# Minibinder variants against human Protocadherin-10

Target, a cadherin domain of human Protocadherin-10: QLHYTVQEEQEHGTFVGNIAEDLGLDITKLSARGFQTVPNSRTPYLDLNLETGVLYVNEKIDREQICKQSPSCVLHLEVFLENPLELFQVEIEVLDINDNPPSF

Starting minibinder: SLRRRRLIRRIARVIARQLRNRRIARRFIRRFKNEAGGSKIARRFIRLVRRAMKSGDWDRFADDVFNLLMKNPDDAIDLIVLIVRILVEILNQ

A model of the two together, with the target as the first chain:
Amino acid sequence: QLHYTVQEEQEHGTFVGNIAEDLGLDITKLSARGFQTVPNSRTPYLDLNLETGVLYVNEKIDREQICKQSPSCVLHLEVFLENPLELFQVEIEVLDINDNPPSF
Amino acid sequence: SLRRRRLIRRIARVIARQLRNRRIARRFIRRFKNEAGGSKIARRFIRLVRRAMKSGDWDRFADDVFNLLMKNPDDAIDLIVLIVRILVEILNQ
């Protein structure tokens, strides 16, 4: 549903995307809707600011440690809202620091 | 951590709020039994739902779900996602 990319080895606080904005949510109403992630102990590398909707790097991502030699490295996050109840899946592709996508 | 604990408690309360509607709870049980893989945590969860349906004590249910998820951290996330997905689908019908 939502897709982002982030380069590996980025420092804590690096912006990945604004989930609330991309879902069309009014940030002044996030608290009223209980905007939150489903807790995921398997992906400590990303975190969500519940007040702003900003997804950011929490710990430096080592692509080889997470995805080893896989050609694809994707992290998953679920976002939960109430009133009405909604669940959104977020995919974050982790790019190799020297592996930029081709420019067309 | 305090943040994780608070989030899981909130999720447990949301689940309880939805399942106290008897029609939703019955549809949930049917869907959940068909889609859960028969794991130990899934069976324990369904027992909590059935118990709350008989007793009507959804505050205790929320506490029991919170404790179940906190005591089983490796399984909790997959269970939460399955439960919430099924609830969303039921509510959107």

All structures and effects on binding described here were predicted by computer, and none was measured.

## 1. D78E

The binder with D78E was predicted to match the starting design. Asp78, on binder helix 5, had formed a salt bridge with target Arg42. Glutamate kept the charge but made no steady contact, while packing appeared elsewhere against target Pro39 and Leu85. The bridge may have contributed little, or its loss was offset. The starting sequence remained the working design.

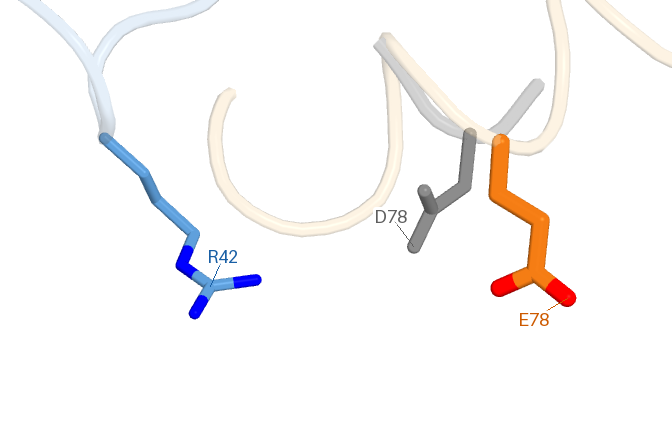
D78E beside target Arg42, with the old side chain in gray, the new one in orange and the target in blue. Only one of the repeated predictions is pictured each time, with dashes for its possible hydrogen bonds; some don't hold up in repeat predictions, and the text doesn't count them.

## 2. D74N

With D74N, modelled affinity showed no departure from the working design. Asp74, in a binder loop, had only grazed target Arg42, and the neutral asparagine had no lasting partner. Contacts were both gained and lost elsewhere. The charge appeared dispensable, and the candidate was set aside.

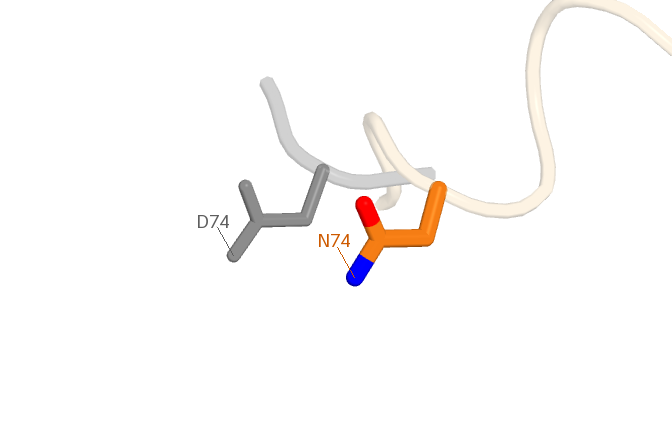
D74N, with no target residue near enough to be drawn.

## 3. L91Q

Computed against the working design, L91Q was positive for binding. Leu91 on binder helix 5 had rested against target Leu85. Glutamine preserved that packing and added a hydrogen bond to the same residue's backbone. Its amide probably helped by satisfying a polar group in the target loop, which leucine could not do. L91Q was carried forward.

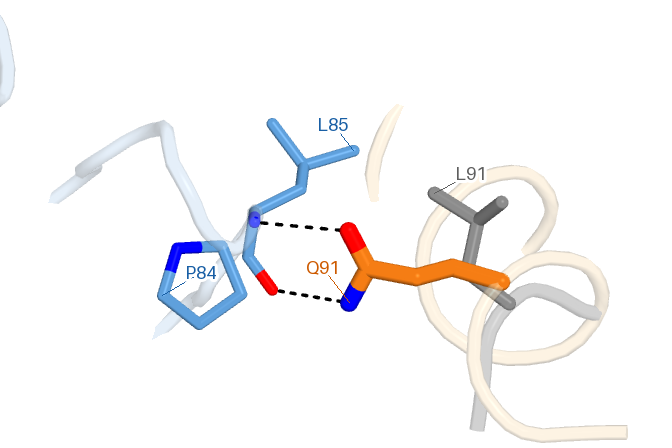
L91Q with target Pro84 and Leu85.

## 4. L87Y

The verdict on L87Y was sharply reduced predicted binding. Binder Leu87, on helix 5, had only brushed target Leu85, and tyrosine made no stable contact. Binder Arg3 lost its hydrogen bond to the target Leu48 backbone, and binder Ile8 and Val88 lost packing against target Pro39 and Glu86, respectively. The larger ring may have disturbed how the helices sat. Leucine was retained.

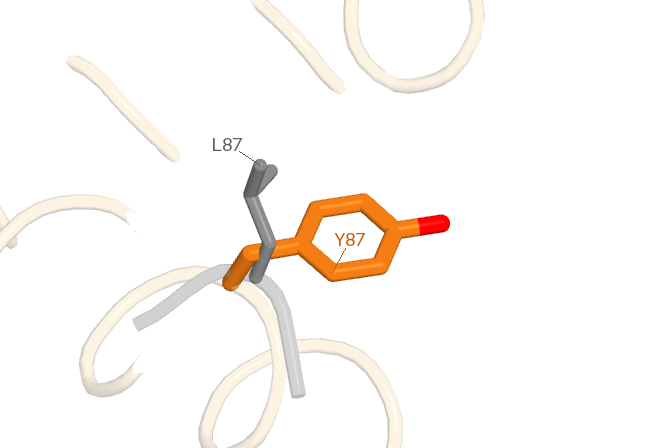
L87Y, with the old binder overlaid on the new pose and no target residue close enough to show.

## 5. D74P

The D74P candidate matched the working design in predicted binding and was not adopted. Proline gave up the binder loop's marginal contact with target Arg42. The loop apparently tolerated both the missing charge and a more constrained backbone.

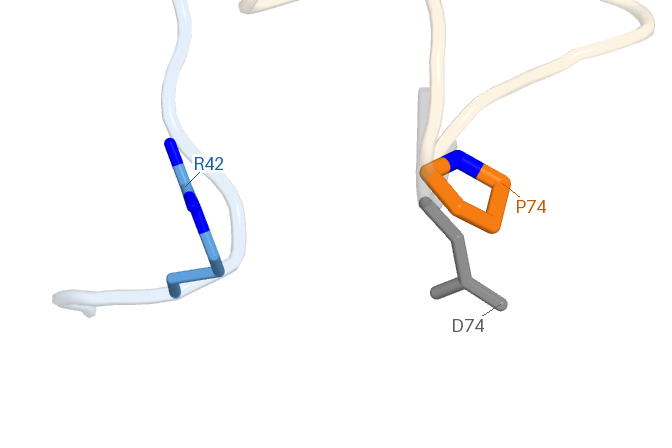
D74P near target Arg42.

## 6. Q91V

Expected affinity declined from the working design with Q91V. Binder Gln91 had both packed against target Leu85 and bonded to its backbone, and valine did neither. The short, branched side chain lacked a polar group and probably the necessary reach, so glutamine stayed.

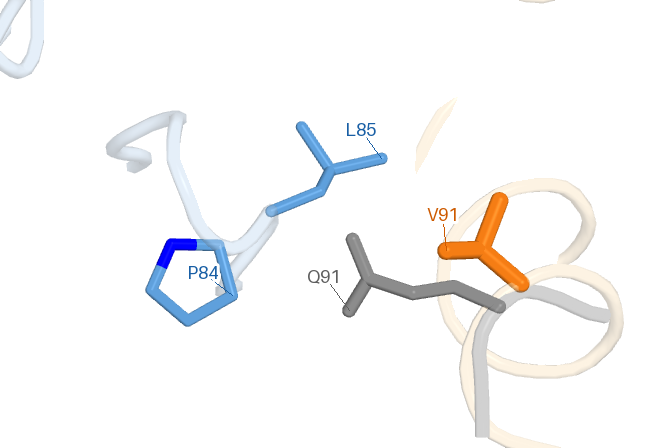
Q91V beside target Pro84 and Leu85.

## 7. Q91A

The computed outcome of Q91A was negative for binding, and the replacement was dropped. Like valine, alanine lost both the packing and the hydrogen bond with target Leu85. Because alanine generally suits helices, the lost contacts were a likelier cause than a weakened helix.

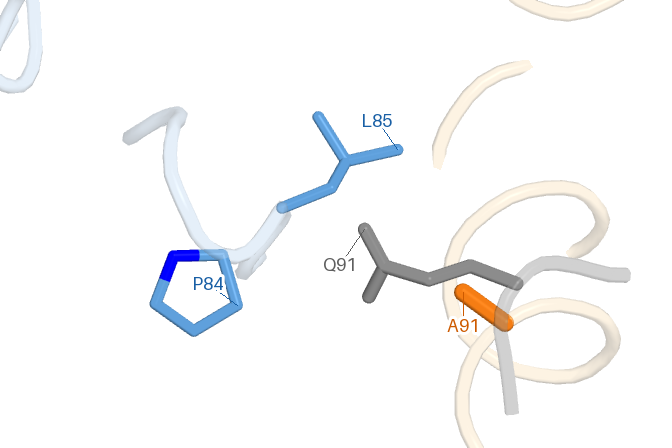
Q91A with target Pro84 and Leu85.

## 8. D74Y

D74Y left predicted binding unchanged. The faint contact between binder Asp74 and target Arg42 disappeared, and tyrosine found no steady partner despite its size. This again suggested a peripheral position, and the working design kept aspartate.

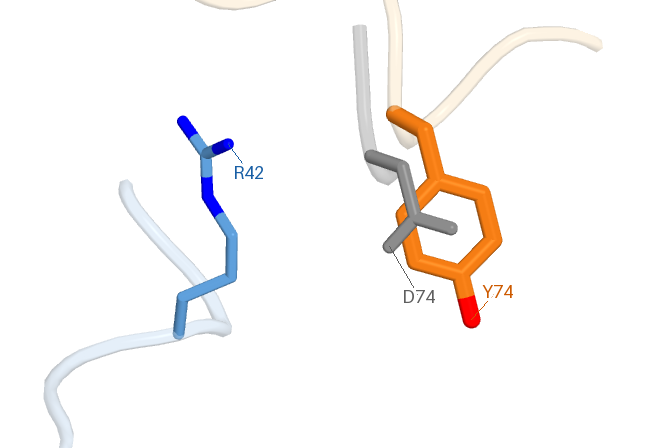
D74Y near target Arg42.

## 9. I11H

The binder with I11H was predicted to underperform the working design. Ile11 on binder helix 1 had packed against target Gln36 and Pro39. Histidine kept Gln36 but traded Pro39 for target Val38, which binder Val81 also picked up. These contacts did not clearly explain the decline, though the ring may have fitted less well than a compact, branched side chain. The replacement was not kept.

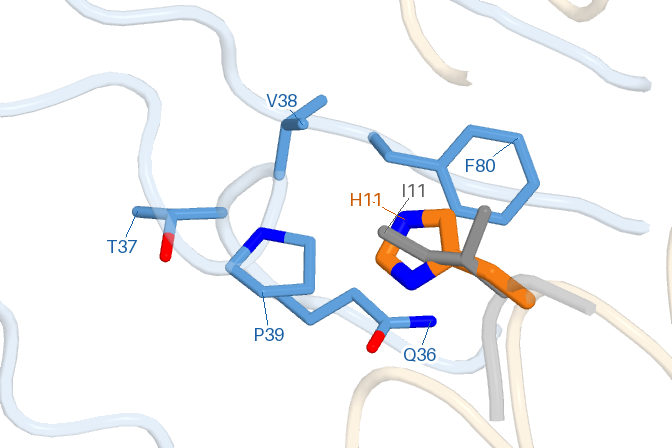
I11H among target Gln36, Thr37, Val38, Pro39 and Phe80.

## 10. Q91M

Modelled affinity fell below that of the working design with Q91M. Methionine, similar in length to glutamine, still lay against target Leu85 but lacked the backbone hydrogen bond. A salt bridge gained between binder Asp78 and target Arg42 did not compensate. This pointed to the amide as the useful feature of Gln91, which was retained.

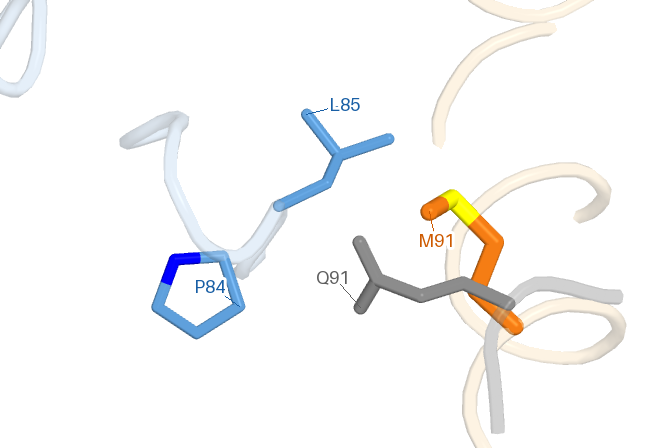
Q91M beside target Pro84 and Leu85.

## 11. D74S

Computed against the working design, D74S was flat for binding and was left out. Serine lost the glancing contact with target Arg42 and formed no steady new one. Small, aromatic, amide and cyclic side chains had all behaved alike at this binder loop position.

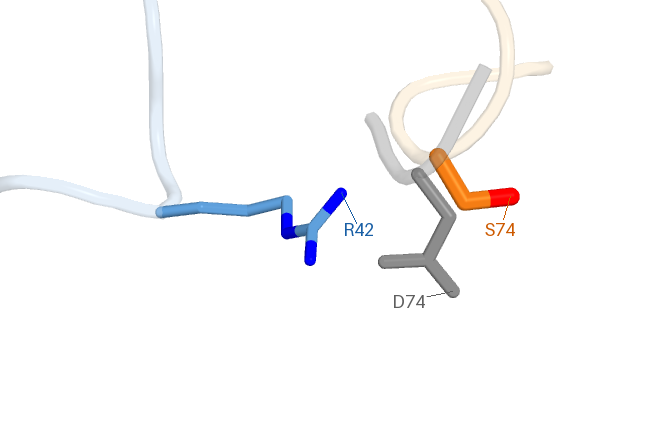
D74S near target Arg42.

## 12. V88N

The prediction for V88N was reduced binding. Val88 on binder helix 5 had packed against target Leu85 and Glu86. Asparagine instead hydrogen-bonded to the Leu85 backbone, and the pose shifted. Binder Arg3 left target Asp47 and Leu48 for Thr37 and Pro39, binder Leu7 gained target Val38, and binder Ile8 lost target Pro39.

Unlike the bond from Gln91, this one came at the expense of packing, which may have helped hold the binder in place. Valine stayed.

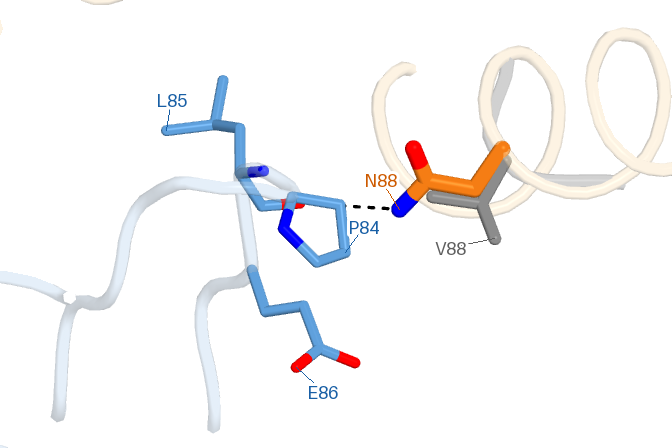
V88N with target Pro84, Leu85 and Glu86, the old binder overlaid on the new pose.

## 13. I77P

The binder with I77P was predicted to outbind the working design by a large margin. Ile77, early in binder helix 5, had touched target Val38, Pro39 and Asn40. Proline kept only Asn40, while binder Ile11 gained packing against target Phe80 and binder Val81 against target Val38.

Proline is often well accommodated in a helix's first turn, and its compact ring may have let both helices settle better against the target. I77P joined L91Q in the working design.

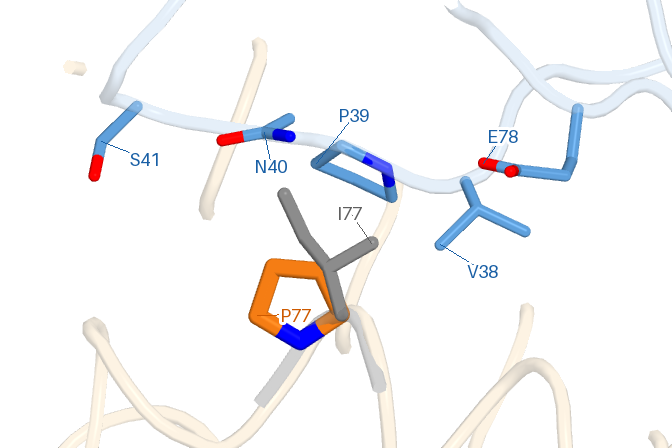
I77P with target Val38, Pro39, Asn40, Ser41 and Glu78.

## 14. V84L

Expected affinity with V84L stayed level with the working design. Val84 on binder helix 5 had contacted target Leu85 and Leu87, whereas leucine contacted target Phe80 and Leu87. On helix 1, binder Leu7 and Arg10 gained Phe80 as binder Val14 lost it. Arg10 also bonded to the target Gly34 backbone, while binder Arg3 lost its bond to target Leu48. The exchanges seemed to cancel, and valine was kept.

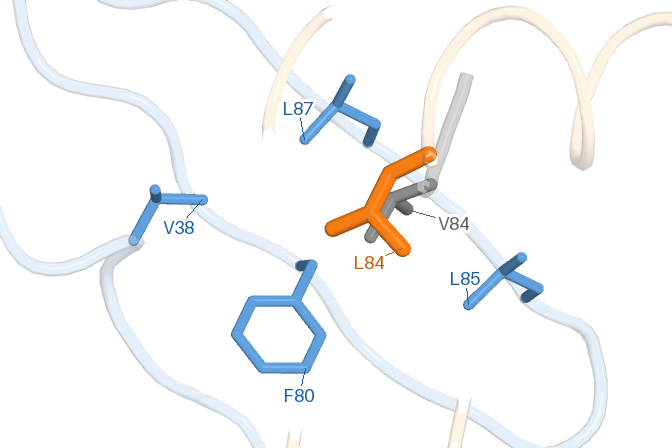
V84L among target Val38, Phe80, Leu85 and Leu87.

## 15. V81A

The computed effect of V81A on binding was negative. Val81 on binder helix 5 had packed against target Val38 and Glu78, but alanine only skimmed target Glu78 and Leu87. Removing two methyl groups probably left this part of the interface underfilled, and the candidate was dropped.

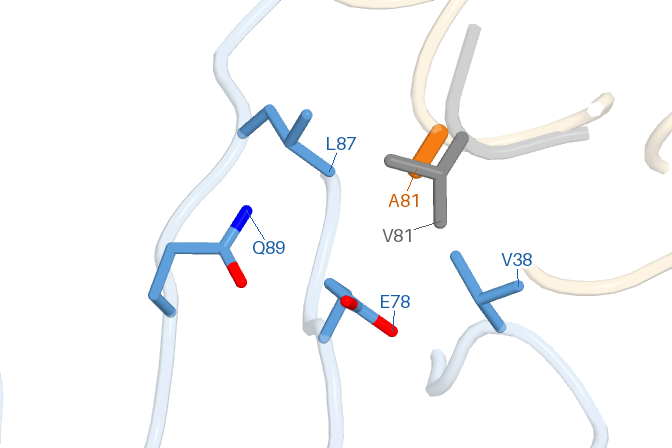
V81A with target Val38, Glu78, Leu87 and Gln89.

## 16. R10S

The verdict on R10S was unchanged predicted binding. Arg10 on binder helix 1 had made only slight contact with target Gly34 and Gln36. Serine formed a hydrogen bond to Gln36, but that bond may have offered little over one to water. Arginine remained.

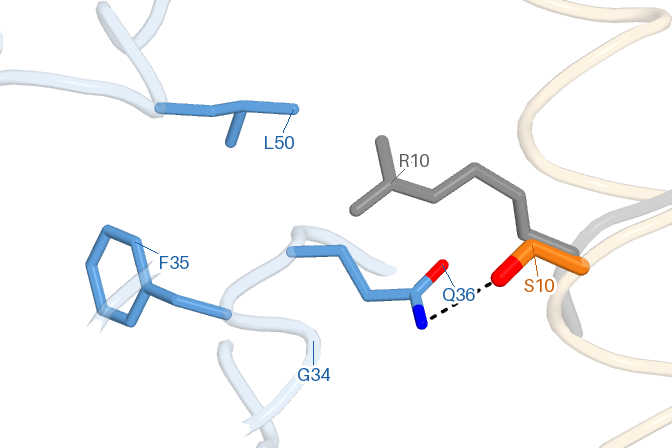
R10S with target Gly34, Phe35, Gln36 and Leu50.

## 17. I11T

The I11T candidate was predicted to outbind the working design. Binder Ile11 had by then been packing against target Pro39 and Phe80. Threonine kept Phe80, gave up Pro39 and hydrogen-bonded to target Gln36. The backbone of binder Leu7 also bonded to Gln36, and binder Arg3 and Arg4 gained packing against target Asp47 and Ser41, respectively.

Unlike histidine, threonine preserved isoleucine's branching while adding polarity, which plausibly suited a site between an aromatic ring and an amide. I11T was carried forward.

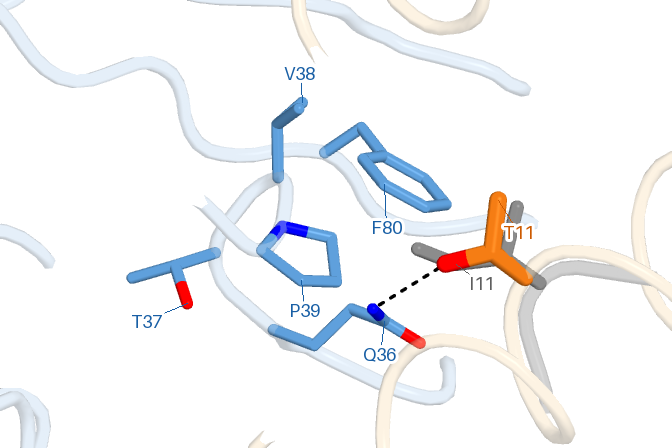
I11T among target Gln36, Thr37, Val38, Pro39 and Phe80.

## Final design

The best design carried I11T/I77P/L91Q and was predicted to bind far better than the starting minibinder.

Final sequence: SLRRRRLIRRTARVIARQLRNRRIARRFIRRFKNEAGGSKIARRFIRLVRRAMKSGDWDRFADDVFNLLMKNPDDAPDLIVLIVRILVEIQNQ

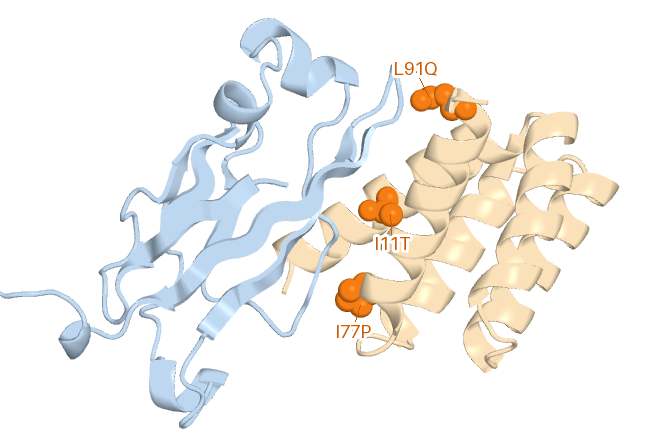
The whole final complex, with the target in pale blue, the binder in pale orange and the I11T/I77P/L91Q side chains as orange spheres.

## What the predictions favored

Binder helices 1 and 5 carried the modelled interface. On helix 1, the predictions favored a small, branched hydroxyl side chain at position 11, between target Gln36 and Phe80. Around it, binder Arg3 and Arg17 paired with target Asp47 and Glu82, binder Leu7 and Ile8 covered target Pro39, and binder Val14 met target Phe80, although these positions were not varied.

On helix 5, they favored proline at 77 beside target Asn40, and nonpolar side chains at 81, 84 and 88 against the target surface around Val38, Phe80, Leu85 and Leu87. Valine served at all three, and leucine did about as well at 84. At 91, they favored glutamine, which could both pack against target Leu85 and bond to its backbone.

Replacements at binder positions 10, 74 and 78 made little difference. The predictions disfavored histidine at 11, alanine at 81, tyrosine at 87, asparagine at 88 and nonpolar replacements for Gln91. New hydrogen bonds accompanied better predicted binding where the replaced residue also kept some packing against the target.